# Shaping an antibody interface against FliT

The target is the flagellar protein FliT: MDSIARQHQWQAILQMTEQLQQLSVDESWQAMNELGARRQAGLEDFFAVPVSLKEAEEVAAGIQQILQSDQRLINRGRAHQAEMSDAVKKISGTRQAIRAYTHIHTTPT

The starting antibody Fv, numbered sequentially along each chain, is: VH: EVKLVESGEGLVKPGGSLKLSCAASGFTFSKFIMSWVRQTPEKRLDWVAYIDQDGSEKYYADTVKGRFTISRDNARNTLYLQMSSLKSEDTAMYYCTRLPINPSEPGKEVWGTGTTVTVSS VL: DIVMTQSQKFMSTSVGDRVSVTCKASQNVGYSVAWYQQKSGQSPKVVIYSADLRNSGVPDRFTGSGSGTDFTLTISNVQSEDLAEYFCHQFRTSTSTFGGGTKLEIK

A model of the two together, with the target as the first chain:
């Protein structure tokens, strides 16, 4: 996969992360479920290929941004537990997957 | 302030050559994929080329392959487009663009103001 | 190359109306489509990224939709400042391509 395609993929993931925050503020929980699933698929696709040295710093920074954003979503979701469906669970699972990828893929050989 | 400024405008006859430059400031140039996009007099937008962060990967639109070369000098924060074998259909406003790496202000997509290339006999 | 087709070159509307600009890709591009707005004398600017994600600072009346091959930019409650040309752009492959543009005229 060429580097422009990877940069577009990563940009889209970060933009979805930002929009999840806005949907949470708006309490649009069904839209959060749909967007969360789309971001999860995007993350799986992006990390199916090892992170290269060229992109490692920006991906690492983006990972921290995602983790911080998702923690805010999880905290807000506790107040609306009955209305928080699969989106919060998927975001929590994504954080675990990203942390695993960070340990495996940010130490290039 | 993030800024992209193109230069090298010119009037050139068919078959001629021209080199465009784009001076970048206000950001870490070497972190970004850069591109050239042109707008014809009919207002059609054509992507021309892009170049990755260290210049090792370059991609061209079919219409310019073999005639145009994109390059960058990360020490001088400058993007280049060397154009040769110019044709009348290459007449356009040429924009230097920075591809986004995140939706926040420091990483957003940026376009320059453009520089004009006219190819006419 | 993936051809992006905007079948309407010109569209005319009135303030307060709803208008939809369409774009069709010659093959599946997933969500890898952006919409650009260009006002007279200015560089294009992206208003929608990844088919339906509104960029910051873009009014809520701008909505992107679609995936795969069929994409739509919808402007509700059209304002006079929305007078511009609108382009779709696919970035699925290394050879990205733009649609031919749709000029929106406000009466």
């Amino acid at each position: 996969m060429d580097s422009i395609a990877r940069q577009h993929q990563w940009q889209a993931i970060l933009q979805m992360t930002e929009q999840l925050q806005q949907l949470s503020v708006d309490e649009s929980w069904q839209a959060m479920n749909e967007l969360g699933a789309r971001r999860q698929a995007g993350l799986e696709d992006f990390f199916a290929v090892p992170v290269s040295l060229k992109e490692a710093e920006e991906v690492a920074a983006g990972i921290q941004q995602i983790l911080q954003s998702d923690q805010r979503l999880i905290n807000r979701g506790r107040a609306h537990q009955a209305e928080m469906s699969d989106a919060v669970k998927k975001i929590s699972g994504t954080r675990q997957a990203i942390r695993a990828y960070t340990h495996i893929h940010t130490t290039p050989t | 302030e993030v800024k992209l400024v193109e230069s090298g405008e010119g009037l050139v006859k068919p078959g001629g050559s021209l080199k465009l430059s784009c001076a970048a400031s206000g950001f870490t140039f070497s972190k970004f994929i850069m591109s050239w996009v042109r707008q014809t007099p009919e207002k059609r937008l054509d992507w021309v080329a892009y170049i990755d962060q260290d210049g090792s990967e370059k991609y061209y639109a079919d219409t310019v392959k073999g005639r145009f070369t994109i390059s960058r000098d990360n020490a001088r924060n400058t993007l280049y487009l060397q154009m040769s074998s110019l044709k009348s259909e290459d007449t356009a406003m040429y924009y230097c663009t920075r591809l986004p790496i995140n939706p926040s202000e420091p990483g957003k997509e940026v376009w320059g103001t453009g520089t004009t290339v006219t190819v006419s006999s | 190359d993936i051809v992006m087709t905007q079948s309407q070159k010109f569209m005319s509307t009135s303030v307060g109306d709803r208008v939809s600009v369409t774009c069709k890709a010659s093959q599946n591009v997933g969500y890898s489509v952006a919409w650009y707005q260009q006002k007279s004398g200015q560089s294009p600017k992206v208003v929608i990224y990844s088919a339906d994600l509104r960029n910051s600072g873009v009014p809520d009346r701008f909505t992107g939709s679609g995936s795969g091959t069929d994409f739509t930019l919808t402007i509700s409650n059209v304002q006079s400042e929305d007078l511009a040309e609108y382009f779709c752009h696919q970035f699925r492959t290394s050879t990205s391509t733009f649609g031919g543009g749709t000029k929106l005229e406000i009466k």

All structures and binding effects here are computed predictions, not measurements.

## CDR-L2 and the VH loops

What happens with VH I33->T, VH S56->Y, VL L53->Q and VL R54->H? VH I33 rests against FliT I4 and Q7, and VH S56 hydrogen-bonds to FliT K54. VL L53 covers FliT Q15, M16 and Q19, while VL R54 only grazes that patch.

Prediction: Computed binding goes down sharply, and the model cannot place the mutant reliably. Making two hydrophobic contact residues more polar may be costly, though no single mutation can be blamed.

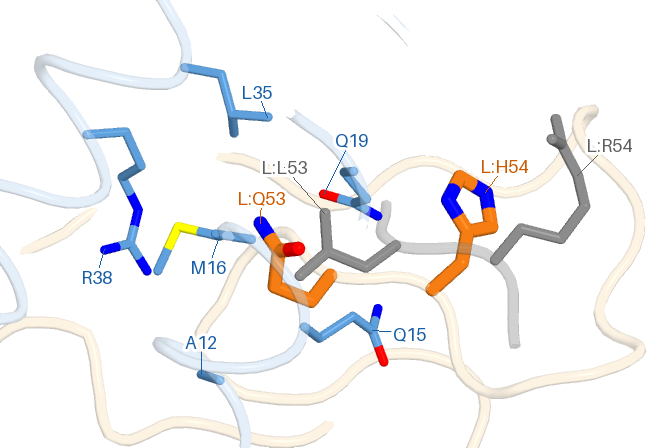
VL L53->Q and R54->H near FliT Q15, M16 and Q19, with old side chains gray, new ones orange and target residues blue. Dashes in these pictures mark polar contacts in a single prediction; only those that persist from model to model count as bonds in the text.

How does the starting design respond to VH K108->M and VL N55->H? VH K108, in CDR-H3, has no lasting target contact, and VL N55 hydrogen-bonds to FliT Q15.

Prediction: This mutant is far less likely to bind, by the model. No dependable structure emerges to show whether the lost charge or the altered hydrogen-bonding group matters.

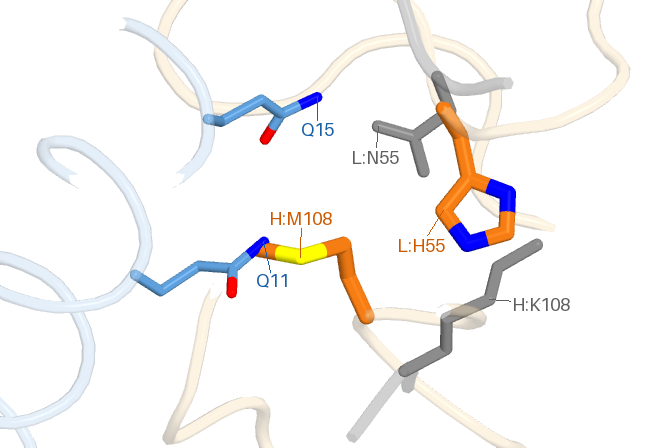
VL N55->H and VH K108->M, overlaid on the earlier design's pose, with FliT Q11 and Q15.

## CDR-H3 and its surroundings

What do the aromatic substitutions VH L99->Y and I101->F do? VH L99 touches FliT I4 and H8 and makes a backbone hydrogen bond to Q7. VH I101 lies against FliT Q7 and E58.

Prediction: Predicted affinity decreases steeply, and the binding arrangement becomes uncertain. The rings may be too bulky for a loop lying so close to the target's helices.

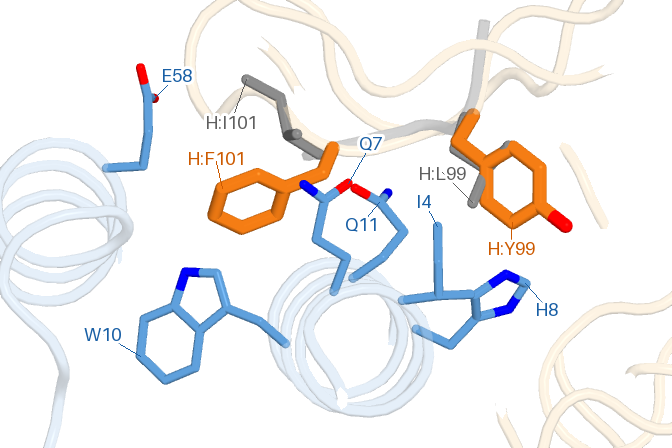
VH L99->Y and I101->F beside FliT I4, Q7, H8 and E58.

What about VH E57->R, L99->R and P103->R, together with VL D52->N? VH E57 hydrogen-bonds to FliT S3, VH L99 meets FliT I4, Q7 and H8, and VH P103 sits against FliT L14, Q15 and E18. VL D52 forms a salt bridge with FliT R38.

Prediction: By the model, binding is much less likely, with no trustworthy placement. Every mutation shifts the charge in the positive direction, which plausibly suits a site containing FliT R38 and K54 poorly.

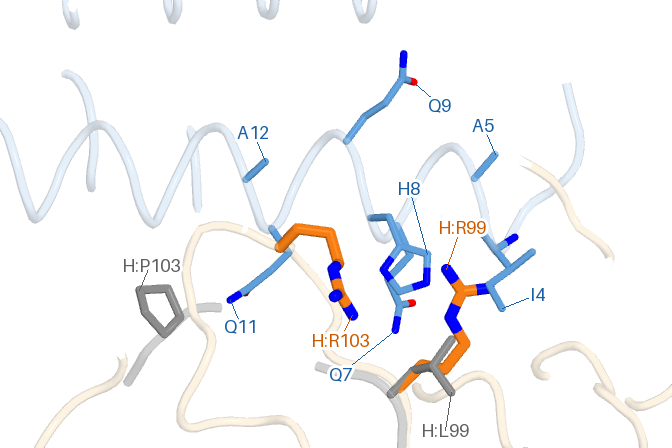
VH P103->R and L99->R, overlaid on the earlier design's pose, with FliT I4, Q7, H8 and Q11.

How do VH I101->S and P103->S fare? The isoleucine leans on FliT Q7 and E58, and the proline on FliT L14, Q15 and E18.

Prediction: Predicted affinity increases, and this mutant becomes the running best. VH S101 hydrogen-bonds to FliT E58, which VH S103 just brushes. Between them, the unchanged VH N102 gains hydrogen bonds to FliT Q11 and E58. Small polar side chains probably suit this largely polar surface, and removing the proline may let the loop settle differently.

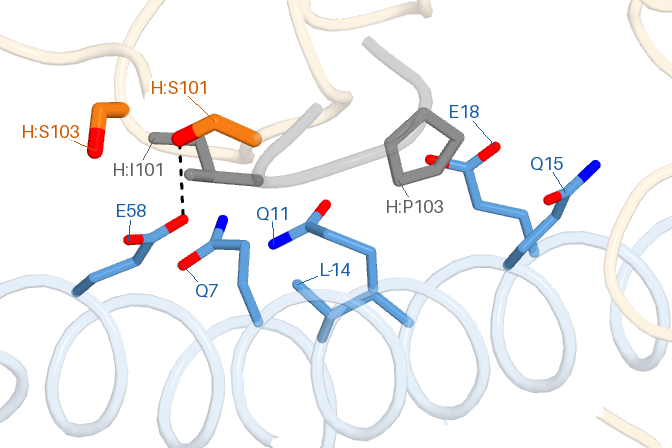
VH I101->S and P103->S with FliT Q7, Q11, L14 and E58.

With both serines carried forward, what follows from VH G107->N and VL N55->H? The glycine makes no steady contact with the target, while VL N55 hydrogen-bonds to FliT Q15.

Prediction: Computed binding goes up, so both mutations join the running best. VH N107 lightly touches FliT Q11 and E18, and VL H55 only skims FliT Q15. Elsewhere, VH K31 gains a salt bridge with FliT E57. The faint local contacts do not explain the gain. Since the same histidine is acceptable here, VH K108->M becomes the likelier cause of the earlier drop, although the backgrounds differ.

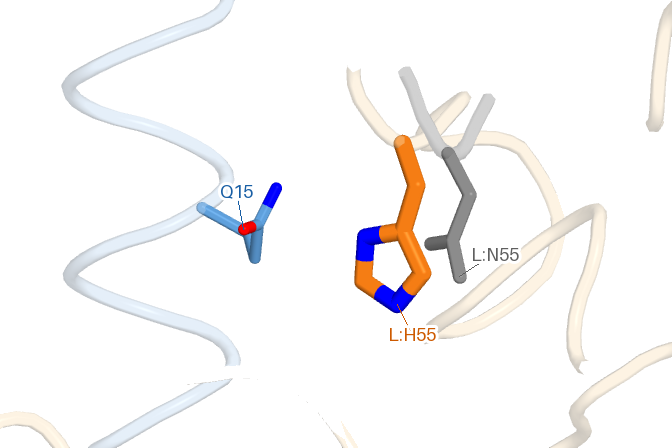
VL N55->H beside FliT Q15.

## The contacts at FliT I4, K54 and R38

What is the effect of VH Y50->R and S56->I in CDR-H2? The tyrosine presses against FliT I4, and the serine hydrogen-bonds to FliT K54.

Prediction: There is a large decrease in predicted affinity. VH R50 still touches FliT I4 and adds a salt bridge with D2, but VH I56 loses hold of the target. The links from VH K31 to FliT E57, VH E57 to FliT S3 and VH Y59 to FliT D2 disappear as VL picks up new contacts. This suggests a shifted interface, where new salt bridges do not repay the losses.

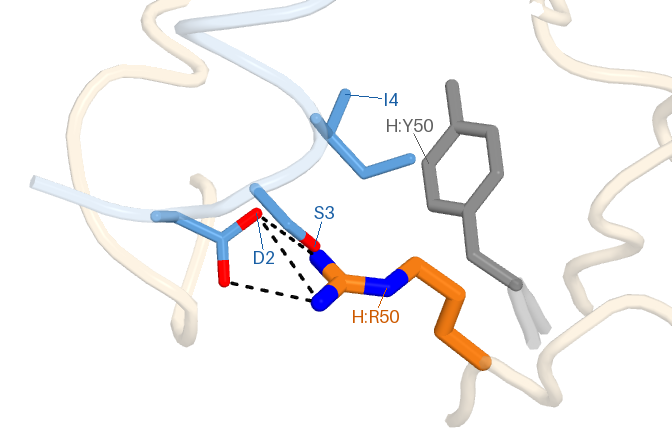
VH Y50->R near FliT D2, S3 and I4.

What if CDR-L2 takes VL S50->H and D52->N? Both original residues hold FliT R38, the serine through backbone and side-chain hydrogen bonds and the aspartate through a salt bridge.

Prediction: The model makes this mutant far less likely to bind. VL H50 keeps the hydrogen bonds and reaches FliT A12, but VL N52 offers FliT R38 only a neutral hydrogen bond. VH K31, VH P100 and VL Y49 also lose contacts. The missing charge pair is a plausible cause, as is the histidine's bulk.

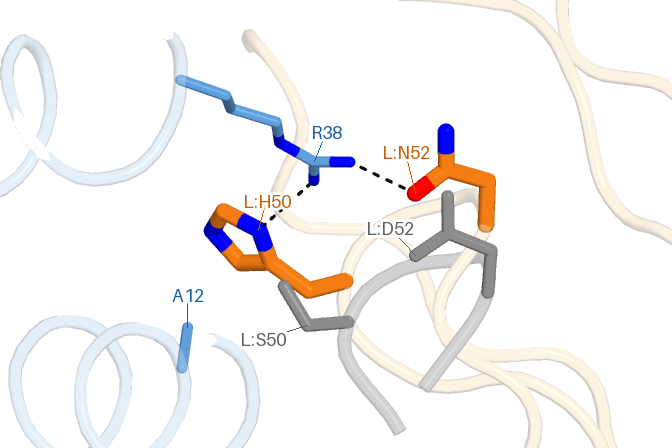
VL S50->H and D52->N with FliT A12 and R38.

## The rim and the CDR1 loops

What comes of VH F32->V, S104->V and K108->R, plus VL R92->K? None of these VH residues consistently touches the target, and VL R92 only just reaches FliT A5.

Prediction: Binding is more likely, by the model, and all four mutations enter the running best. The new residues stay just as detached, but VH N107 now hydrogen-bonds to FliT Q11. An indirect effect on loop shape is possible, though the contacts cannot say which mutation is responsible.

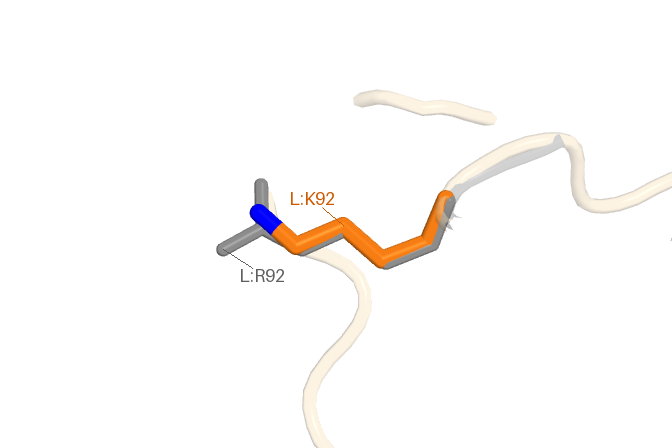
VL R92->K, with no FliT residue close enough to be drawn.

Where do VH I33->H and VL Y31->E, S50->E and T93->L lead? VH I33 contacts FliT I4 and Q7. VL Y31 lies against FliT R38, VL S50 hydrogen-bonds to that arginine, and VL T93 grazes FliT D2.

Prediction: Computed binding falls a long way, and the model finds no convincing complex. Glutamates near an arginine look complementary, but crowding them around VL D52 may cause repulsion while sacrificing the tyrosine's packing. Losing VH I33 could also contribute.

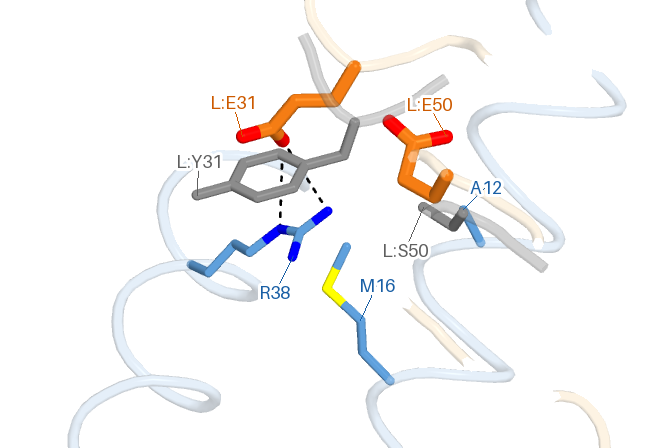
VL S50->E and Y31->E near FliT A12, M16 and R38.

## Along FliT from I4 to Q19

How does the interface take VH P100->K and VL L53->I? The proline touches FliT H8 and Q11, and its backbone hydrogen-bonds to FliT Q7. The leucine covers FliT Q15, M16 and Q19.

Prediction: Predicted affinity decreases. VL I53 keeps the same partners, whereas VH K100 retains FliT Q7 and Q11 but loses H8. The backbone bond from VH N102 to FliT Q11 goes too, as does a bond from VL S50 to FliT R38. Proline's rigid ring may help hold CDR-H3 in position.

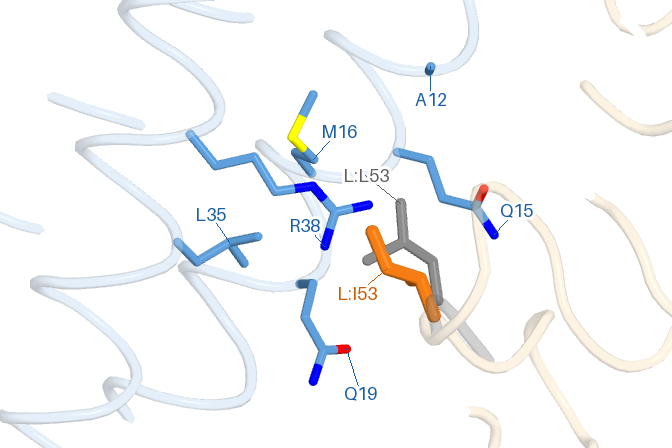
VL L53->I with FliT Q15, M16 and Q19.

What changes with VH Y59->K and S103->N? In the running best, the tyrosine rests on FliT I4 and the serine now hydrogen-bonds to FliT E58.

Prediction: Computed binding is about the same, and the running best stays as it is. VH K59 has no stable contact, and VH N103 sits against FliT E58 without the hydrogen bond. Both original interactions appear dispensable, unless opposing effects cancel.

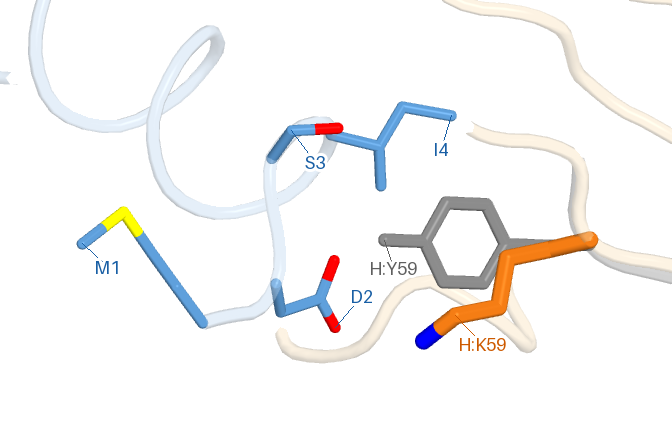
VH Y59->K near FliT M1, D2, S3 and I4.

What results from VH P100->L and N107->Y with VL Y31->Q and L53->T? VH P100 meets FliT Q7, H8 and Q11, and VH N107 hydrogen-bonds to FliT Q11. VL Y31 flanks FliT R38, and VL L53 spans FliT Q15, M16 and Q19.

Prediction: Predicted affinity drops markedly. VH L100 loses FliT H8, VH Y107 and VL Q31 make no sustained contact, and VL T53 reaches only FliT Q15. VH N102 and VL S50 also lose hydrogen bonds. Thinner contact across both chains probably adds up.

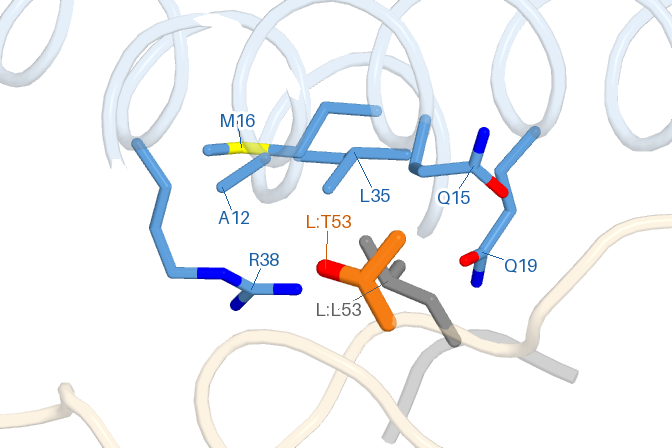
VL L53->T beside FliT Q15, M16 and Q19.

## Around FliT E58

How does CDR-H3 respond to VH L99->F, S101->R, S103->P and E105->T? VH L99 now touches only FliT H8, both serines hydrogen-bond to FliT E58, and VH E105 has no regular target partner.

Prediction: The mutant is much less likely to bind, by the model. VH F99 adds contact with FliT I4, VH R101 forms a salt bridge with FliT E58, and VH P103 meets FliT A61. However, VH Y59, P100 and N102 lose contacts. Extra bulk and stiffness may distort the loop enough to outweigh the new charge pair.

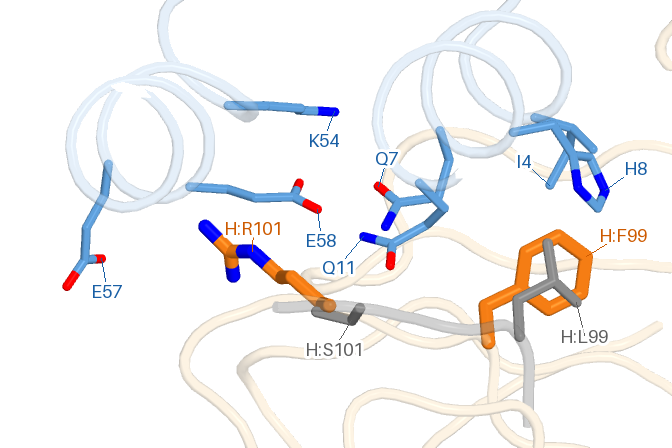
VH S101->R and L99->F with FliT I4, H8 and E58.

What do VH E57->T and N102->G do alongside VL H55->N and F91->S? VH E57 hydrogen-bonds to FliT S3, while VH N102 bonds to FliT Q11 and E58 and touches L14. VL H55 skims FliT Q15, and VL F91 lies against FliT H8.

Prediction: Computed binding goes down. VH G102 keeps only a backbone bond to FliT E58, and VH T57 bonds to FliT K54 instead of S3. VL S91 still touches FliT H8, and VL N55 has no steady partner. VL S50 gains a bond to FliT Q15, but VH P100 and VL Y49 lose contacts. Dismantling the VH N102 network is a likely contributor.

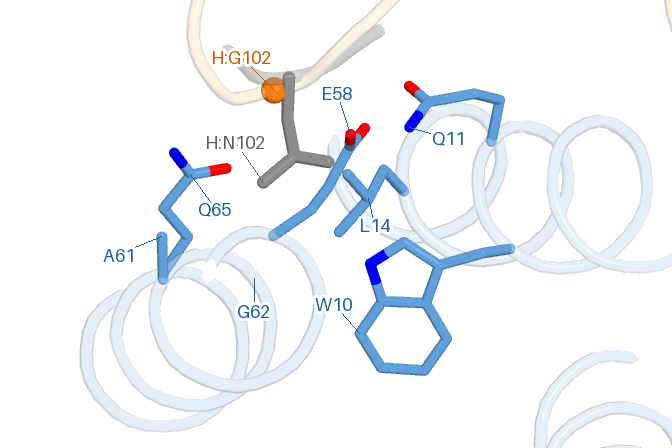
VH N102->G among FliT Q11, L14, E58 and A61.

## The whole interface

The overall best design carries VH F32->V, I101->S, P103->S, S104->V, G107->N and K108->R, with VL N55->H and R92->K. Its predicted affinity is far higher than the starting design's, and its interface is modelled with confidence.

Its sequence is: VH: EVKLVESGEGLVKPGGSLKLSCAASGFTFSKVIMSWVRQTPEKRLDWVAYIDQDGSEKYYADTVKGRFTISRDNARNTLYLQMSSLKSEDTAMYYCTRLPSNSVEPNREVWGTGTTVTVSS VL: DIVMTQSQKFMSTSVGDRVSVTCKASQNVGYSVAWYQQKSGQSPKVVIYSADLRHSGVPDRFTGSGSGTDFTLTISNVQSEDLAEYFCHQFKTSTSTFGGGTKLEIK

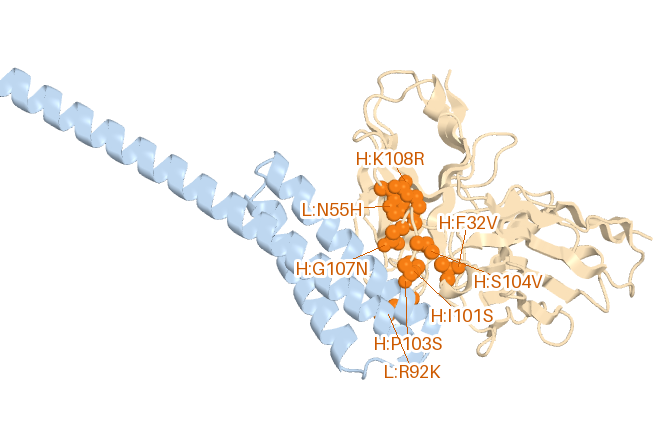
The whole final complex, with FliT pale blue, the antibody pale orange and side chains that differ from the start as orange spheres.

Because every mutant combines mutations, preferences at single positions remain inferences. In CDR-H3, the predictions favor a compact, polar stretch facing FliT Q11 and E58: serine at VH 101, asparagine at VH 102 and 107, and serine or asparagine at VH 103. They favor keeping VH L99 and P100 against FliT H8, and possibly a positive charge at VH 108.

Around that loop, they favor hydrophobic or aromatic packing, with VH I33 and Y50 on FliT I4, VL Y49 and F91 by FliT H8, and VL L53 across FliT Q15, M16 and Q19. The basic residues at the site are best met by aspartates with hydroxyl-bearing neighbours: VH D52, D54 and S56 for FliT K54, and VL D52, S50 and Y31 for FliT R38. The predictions argue against bulky replacements at VH 99 to 101, polar substitutes for VH I33 or VL L53, and new charges that come at the expense of existing packing and hydrogen bonds.